Engineer: The target is the putative pre-16S rRNA nuclease.

Target sequence: MIPTTLAIDFGTVRIGLAVSRATLADPLEIIPNDETVFTRIKKILSEENIEQIVVGLSEQEMAEKSRGFAAELAKHTDLPIFFTDETLSSKTVHEKLQTAKKSKRSGHIDHFAAAEFLQQWIDNQEAGV

Starting antibody Fv, numbered sequentially along each chain: VH: EVQLVQSGAEVKKPGESLKISCKGSGYKSTYYYLGWVRQMPGKGLEWMGLIRPRDSNTEYSPSFQGQVTISADKSITTAYLQWSSLKASDTAMYYCARVTIKTVGGTISWGQGTLVTVSS VL: DIVMTQTPLSSPVTLGQPASISCRSSQSLYKEGYGDQLSWLQQRPGQPPRLLIYEASTRASGVPDRFSGSGAGTDFTLKISRVEAEDVGVYYCMQILQLPLTFGGGTKVEIK

Backbone model:
């Protein structure tokens, strides 16, 4: 059974969240990336009974910021935190999504993007550990 | 707030069997290993082996392969270290450890230790 | 197996003076995205080991800032800026990159 997973689509202004239970990923919400971000995430971890976290790695510069965010989040929870880094077979789809997310990051689609890469990550976990 | 509580000290004779335990608490994740570390009197730390309680996947360090049995009961988050026939050279402090690897902020937490004394 | 080599074996230090401990691994401990998978442990006399530093340079909760870790790849250093009486004990480096997990041989810090 795949643990209940929170996916985080990191952005400098807003963060998109998705949750999976068993094999299906669903968008959850978008939260502001401000001083309250870790308090908000901790509350979600508890309320949604999250058992593990996956953080998406996007373009080079944003990937470094995402890694820094994950390192800080690790100080606030004992849940395991993973990265998903897309392979060549998925790269074109993710670049297209990242481009769309960038143009749409004014608050409309971040959690749907999180759900999409969470679904891919879950499917890969079932296919090959 | 990870806590590992080990079973109490043991005094045994050579040839006797023994099973010591380590019970973990203070965490929700099933993504971890429980392991055993030996420290002989006045010596350093030696990994004996690890078990992933989720699926009982077990890895022994080469010098301990076949010498002890590591097992787990995932329903109560407990790992065990077991000898079928103790030797005097098994006299040591045995630590339990909880290790997370291949994750952001992977770390180790330690139990209080179980002293095993094996003497004639 | 990844071999971990610590130097020195013993470090007698005057109170208030710095101490420096070196650890070298037989292969890189760096993991993309996760950093250098090197931890430092402290074992005070009669006590279980205690985590001081993880990911080469990150202090564990409750560890005083006089402890610092540095290095990358295969070469790592633990420094105590001003040794206090409570710092007496044995210090171990340890890799958690891959199984089997391995320790350095330990460095005894003592007050002279």
């Amino acid at each position: 059974m795949i643990p209940t997973t929170l996916a985080i689509d990191f952005g400098t202004v807003r963060i998109g969240l998705a949750v999976s239970r068993a094999t299906l990923a669903d968008p959850l919400e978008i939260i502001p990336n401000d001083e309250t971000v870790f308090t908000r995430i901790k509350k979600i971890l508890s309320e949604e009974n999250i058992e593990q976290i996956v953080v998406g790695l996007s373009e080079q510069e944003m990937a470094e910021k995402s890694r820094g965010f994950a390192a800080e989040l690790a100080k606030h929870t004992d849940l395991p935190i993973f990265f998903t880094d897309e392979t060549l077979s998925s790269k074109t789809v993710h670049e297209k999504l990242q481009t769309a997310k960038k143009s749409k990051r004014s608050g409309h689609i971040d959690h749907f993007a999180a759900a999409e890469f969470l679904q891919q990550w879950i499917d890969n976990q079932e296919a090959g550990v | 707030e990870v806590q590992l509580v080990q079973s109490g000290a043991e005094v045994k004779k050579p040839g006797e069997s023994l099973k010591i335990s380590c019970k973990g608490s203070g965490y929700k994740s099933t993504y971890y290993y429980l392991g055993w570390v030996r420290q002989m009197p006045g010596k350093g730390l030696e990994w004996m082996g690890l078990i992933r309680p989720r699926d009982s996947n077990t890895e022994y360090s080469p010098s301990f392969q076949g010498q002890v049995t590591i097992s787990a009961d995932k329903s109560i988050t407990t790992a065990y270290l077991q000898w079928s026939s103790l030797k005097a050279s098994d006299t040591a402090m045995y630590y339990c450890a909880r290790v997370t690897i291949k994750t952001v902020g992977g770390t180790i937490s330690w139990g209080q230790g179980t002293l095993v004394t094996v003497s004639s | 197996d990844i071999v971990m080599t610590q130097t020195p074996l013993s470090s007698p230090v005057t109170l208030g003076q710095p101490a420096s401990i070196s650890c070298r691994s037989s292969q890189s401990l760096y993991k993309e995205g996760y950093g250098d998978q090197l931890s430092w442990l402290q074992q005070r006399p009669g006590q279980p080991p205690r985590l001081l530093i993880y990911e080469a340079s990150t202090r564990a909760s409750g560890v005083p800032d006089r402890f610092s870790g540095s290095g990358a790849g295969t070469d790592f250093t633990l420094k105590i800026s001003r040794v206090e009486a409570e710092d007496v004990g044995v210090y171990y480096c340890m890799q958690i990159l891959q199984l089997p997990l391995t320790f350095g041989g330990g460095t005894k810090v003592e007050i002279k």

Analyst: All structures and changes in binding are computed predictions, unconfirmed by measurement.

Engineer: The first trial is heavy T100I, in CDR-H3, where the threonine has no consistent contact with the target. Should I consider it a downgrade from the starting sequence?

Analyst: Yes, a predicted downgrade. The variant cannot be placed reliably on the target, so contacts offer no explanation. The start remains the parent sequence, on which the next substitution is made.

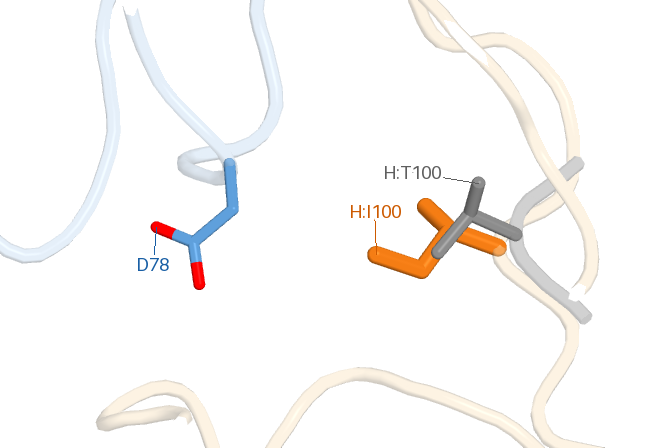
Heavy T100I is overlaid on the parent's pose, with the old side chain in gray, the new one in orange and target D78 in blue. In every panel, a dashed line is a polar contact in that particular model; the discussion ignores those that don't recur across predictions.

Engineer: What happens to affinity when heavy T100K puts lysine in place of that same unengaged threonine?

Analyst: Predicted affinity rises sharply, and this becomes the parent sequence. Heavy K100 forms a salt bridge with target D78 and hydrogen-bonds to its backbone. Heavy R98 also gains a salt bridge to target D78, and heavy T103 settles against target P80. Lysine probably supplies the reach and positive charge that threonine and isoleucine lack for this acidic loop residue.

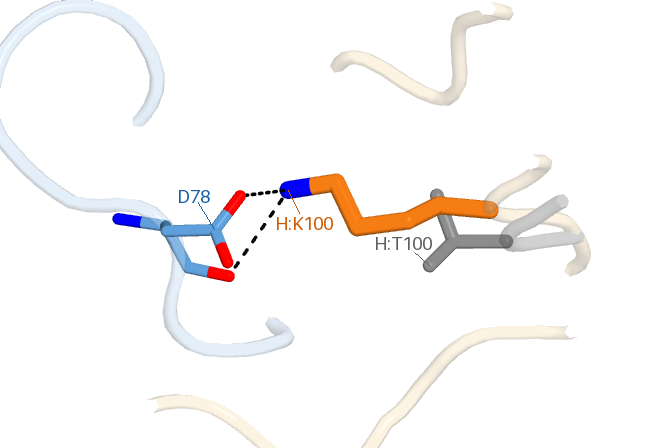
Heavy T100K is shown with target D78.

Engineer: Heavy T103 now rests against target P80 and hydrogen-bonds to the backbone of target I81. If I drop heavy T103Y, would I miss a better binder?

Analyst: No, drop it; predicted binding declines steeply. No dependable binding arrangement emerges. The bulky ring likely cannot put its hydroxyl where threonine's meets the target backbone.

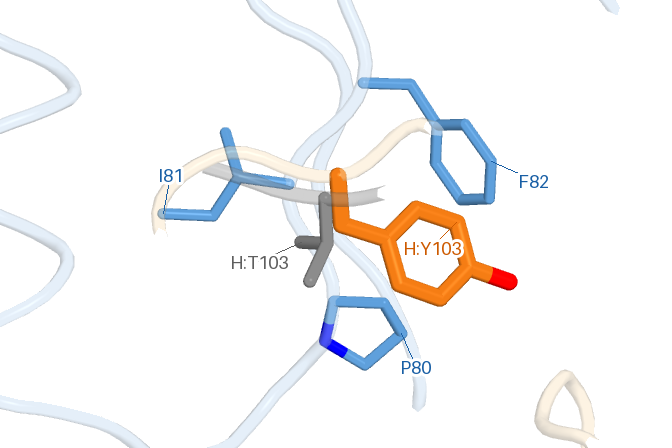
Heavy T103Y is shown with target P80, I81 and F82.

Engineer: Light Y34, in CDR-L1, lies against target F83 and hydrogen-bonds to its backbone. What does light Y34I do to the strength of the complex?

Analyst: It greatly weakens the modelled complex and leaves its geometry uncertain. Isoleucine is hydrophobic but has neither an aromatic ring nor a hydroxyl, and this target strand may call for both.

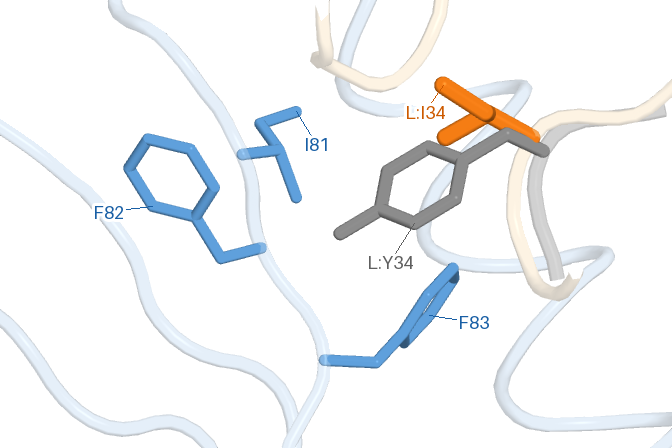
Light Y34I appears beside target I81, F82 and F83.

Engineer: Heavy G105, in CDR-H3, only grazes target A74. Is heavy G105I a downgrade from the parent sequence?

Analyst: Yes, a large predicted downgrade, with no trustworthy placement of the antibody. Target A74 belongs to a helix, which may leave too little room for a branched side chain.

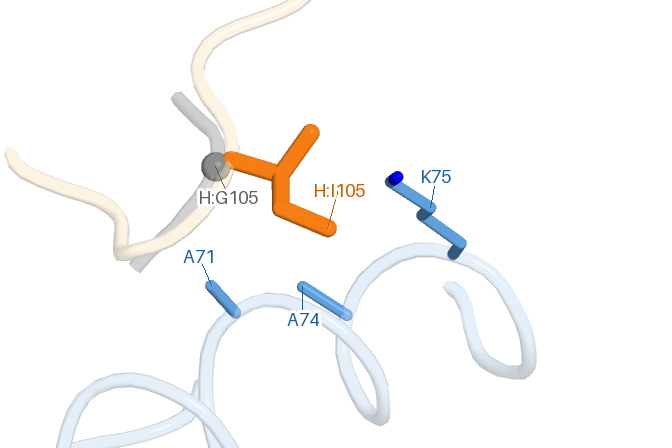
Heavy G105I is overlaid on the parent's pose, with target A71, A74 and K75.

Engineer: Heavy R98, in CDR-H3, has that salt bridge with target D78. How does affinity respond to heavy R98N?

Analyst: Computed affinity falls a long way, and the new contacts are uncertain. Asparagine is shorter and neutral, so losing the salt bridge is the likely cost.

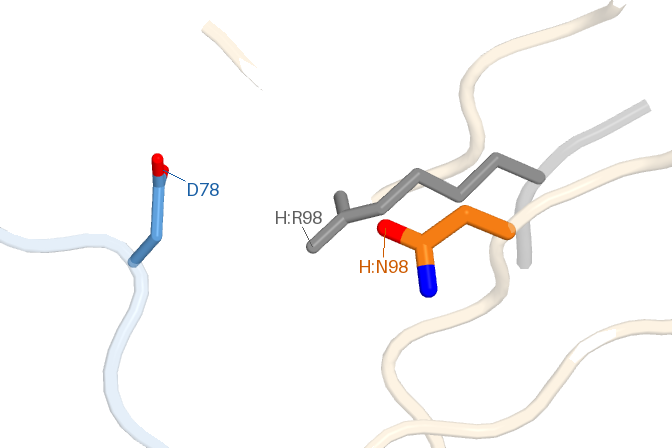
Heavy R98N is shown with target D78.

Engineer: Heavy P53, in CDR-H2, makes no lasting contact with the target. I'm tempted to leave heavy P53L off the panel. Would I lose a better binder?

Analyst: No, binding is expected to be far weaker, and the antibody has no well-defined position. Target contacts don't explain this, though proline's rigid ring may help hold the antibody loop in shape.

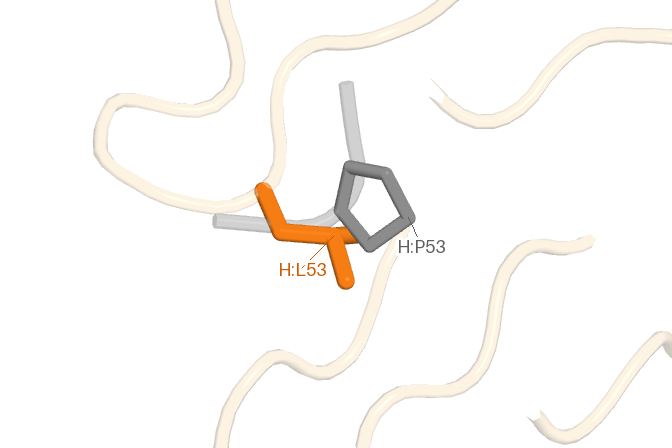
Heavy P53L is shown with no target residue near enough to draw.

Engineer: Light G33, in CDR-L1, just brushes target R67 and F83. What does light G33F do to the complex?

Analyst: It weakens it in the prediction, even though the new ring lies against target L57 and F83. That added packing doesn't account for the loss. Perhaps a large nonpolar group sits poorly beside the charged target R67.

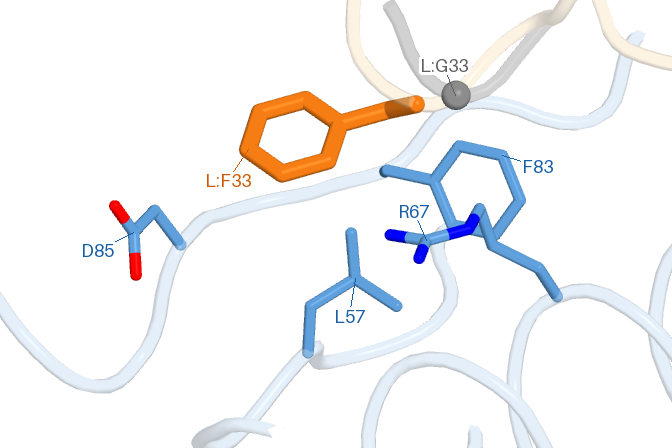
Light G33F appears with target L57, R67, F83 and D85.

Engineer: Heavy T103E replaces the threonine that touches target P80 and bonds to the backbone of target I81. Does that count as a downgrade?

Analyst: Yes, a severe one by prediction, with no reliable bound structure. Glutamate's charged side chain cannot donate a hydrogen bond as a hydroxyl can. Together with tyrosine, it suggests that this site suits a small side chain with its hydroxyl close to the main chain.

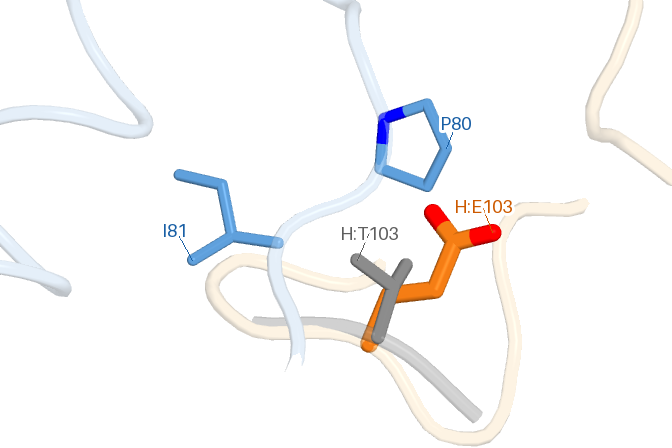
Heavy T103E is shown with target P80 and I81.

Engineer: What happens to affinity with heavy G105V, at the glycine that skims target A74?

Analyst: Predicted affinity falls sharply, and the binding geometry is unresolved. Valine is smaller than isoleucine but may still crowd the target helix, or the antibody loop may need a backbone shape that glycine adopts more easily.

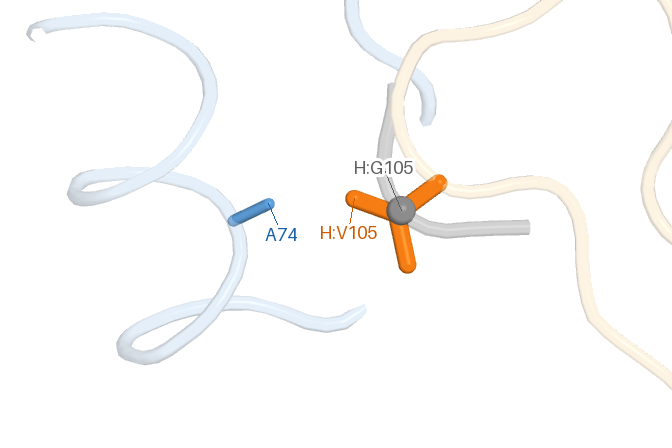
Heavy G105V appears beside target A74.

Engineer: Heavy K100 holds target D78 through a salt bridge and a hydrogen bond to its backbone. Would skipping heavy K100R mean missing a better binder?

Analyst: No, skip it; modelled binding is much weaker. Yet arginine keeps those interactions, presses against target D78 and adds a hydrogen bond to the backbone of target L79. The contacts don't explain the decline. Positive charge alone seems insufficient, and arginine's broader tip may be harder to accommodate than lysine's.

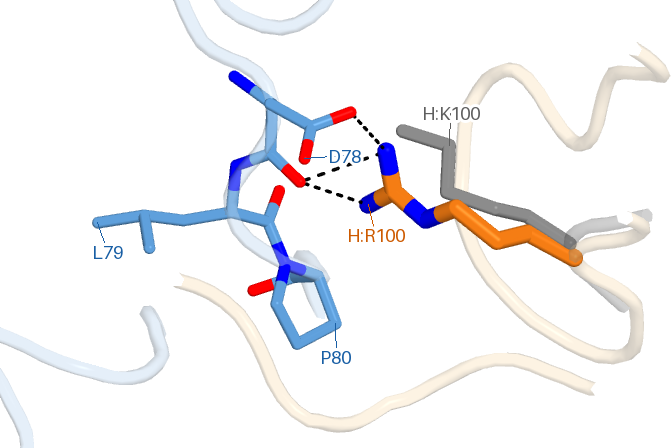
Heavy K100R is shown with target D78, L79 and P80.

Engineer: Light G33R changes the glycine in faint contact with target R67 and F83. What does it do to the strength of the complex?

Analyst: Nothing notable is predicted, so the parent sequence keeps glycine. The arginine lies against target L57 and F83 and forms a salt bridge with target D85. Those gains may be offset by repulsion from target R67 or the cost of immobilizing a long side chain.

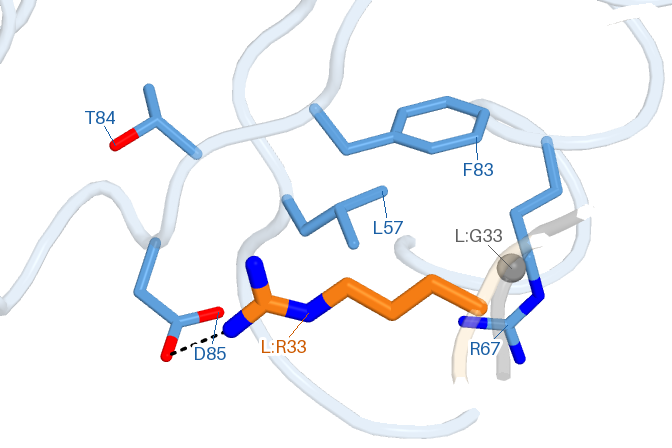
Light G33R appears with target L57, R67, F83, T84 and D85.

Engineer: Heavy K102, in CDR-H3, makes only glancing contact with target F82. Should heavy K102G be considered a downgrade?

Analyst: No, a predicted upgrade, and it joins heavy T100K in the parent sequence. Glycine has the same marginal contact with target F82, so the interface gives no clear reason. It may let the loop bend more comfortably next to heavy T103.

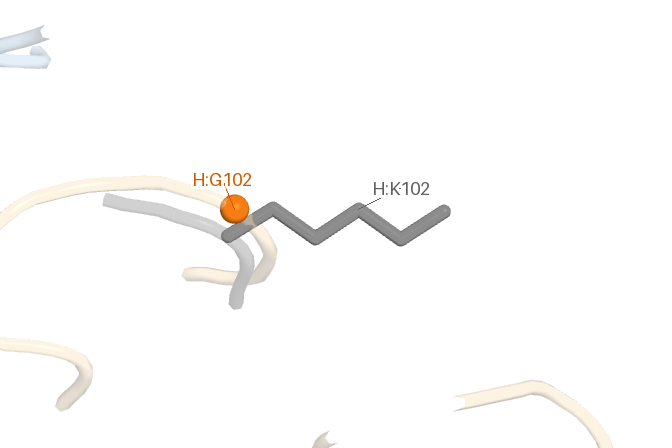
Heavy K102G is shown with no target residue near enough to draw.

Engineer: In this parent sequence, light G33 still only brushes target R67 and F83. What happens to affinity with light G33N?

Analyst: Computed affinity rises, and the substitution is carried into the parent sequence. Asparagine nestles against target L57, R67 and F83 and hydrogen-bonds to R67. Phenylalanine and arginine also reach target L57 and F83, so the advantage probably comes from a compact, neutral polar group that can pair with target R67.

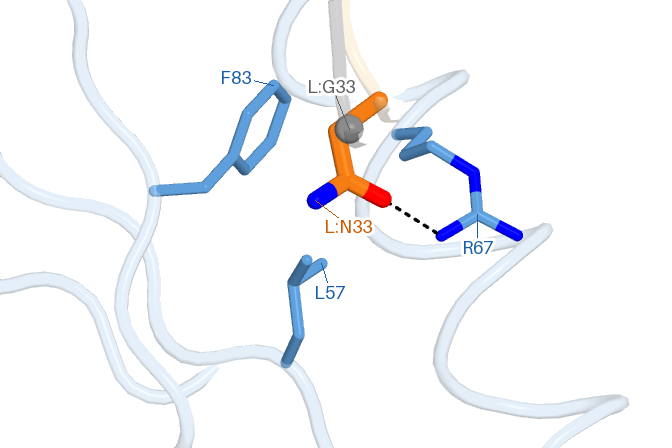
Light G33N is shown with target L57, R67 and F83.

Engineer: Heavy T103W replaces the threonine at target P80 and the I81 backbone. If I leave it out, do I miss a better binder?

Analyst: No, predicted binding drops heavily, and no credible placement emerges. As with tyrosine and glutamate, a larger side chain likely disrupts threonine's close fit and its hydrogen bond.

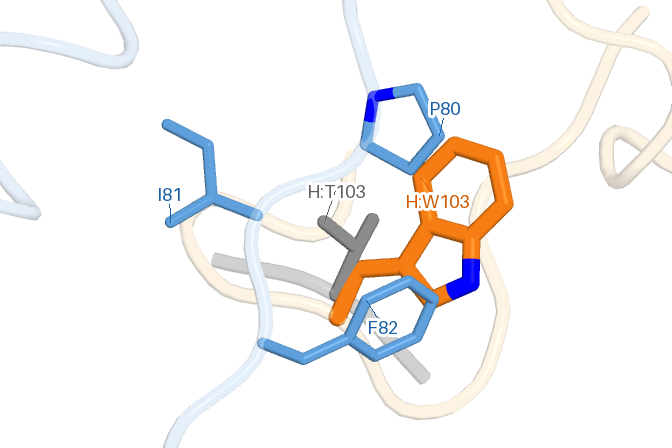
Heavy T103W appears beside target P80, I81 and F82.

Engineer: Heavy S29, in CDR-H1, lightly touches target D78, L79 and P80. What does heavy S29H do to the complex?

Analyst: It weakens the modelled complex, so serine stays. Histidine makes no persistent target contact, although heavy Y32 gains hydrogen bonds to the side chain and backbone of target D78. The contacts leave the loss unexplained, but the larger residue may shift how CDR-H1 sits.

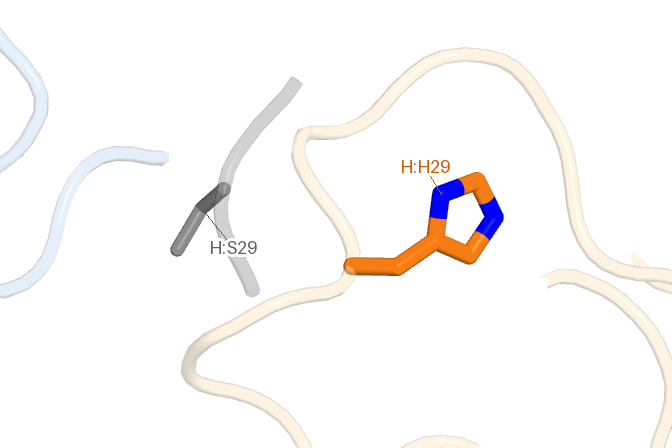
Heavy S29H is shown with the parent overlaid on the variant's pose and no target residue near enough to draw.

Engineer: Which sequence ranks highest overall?

Analyst: The one carrying heavy T100K, heavy K102G and light G33N. It is predicted to bind far better than the start, and its interface is modelled with confidence.

Final sequence: VH: EVQLVQSGAEVKKPGESLKISCKGSGYKSTYYYLGWVRQMPGKGLEWMGLIRPRDSNTEYSPSFQGQVTISADKSITTAYLQWSSLKASDTAMYYCARVKIGTVGGTISWGQGTLVTVSS VL: DIVMTQTPLSSPVTLGQPASISCRSSQSLYKENYGDQLSWLQQRPGQPPRLLIYEASTRASGVPDRFSGSGAGTDFTLKISRVEAEDVGVYYCMQILQLPLTFGGGTKVEIK

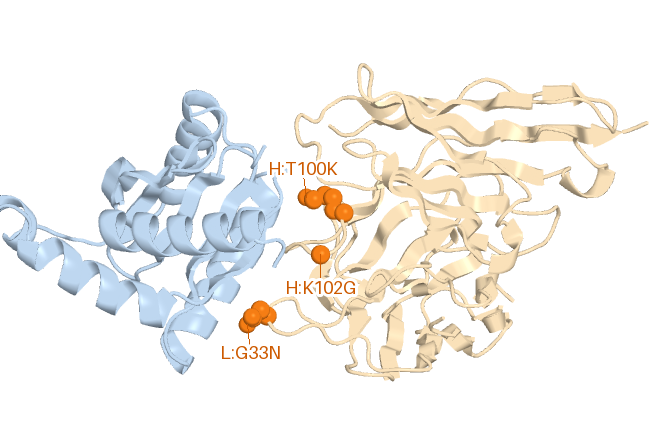
The whole final complex shows the target in pale blue and the antibody in pale orange, with side chains that differ from the start as orange spheres.

Engineer: What does this target want from a binder?

Analyst: The predictions favor a binder that follows the target's loop and strand from D78 to F83. At the acidic target D78, they favor arginine at heavy 98 and specifically lysine at heavy 100. Along the strand, they favor hydrogen bonds to the backbone combined with close packing: the small heavy T103 at target P80 and I81, and the aromatic light Y34 at target F82 and F83. Beside target R67, a compact, neutral polar residue such as light N33 fares best.

Heavy Y31 also covers target P80 and F82, while heavy V104 sits against target A70, I81 and F83 and pairs backbone to backbone with I81. No trial tests alternatives at those positions.

The predictions also favor glycine at heavy 102 and 105, proline at heavy 53 and serine at heavy 29, possibly for loop shape or clearance. They disfavor larger side chains at heavy 103, branched ones at heavy 105, phenylalanine at light 33, and loss of the charge at heavy 98 or the tyrosine at light 34. As heavy K100R and light G33F show, extra contacts alone need not improve predicted binding.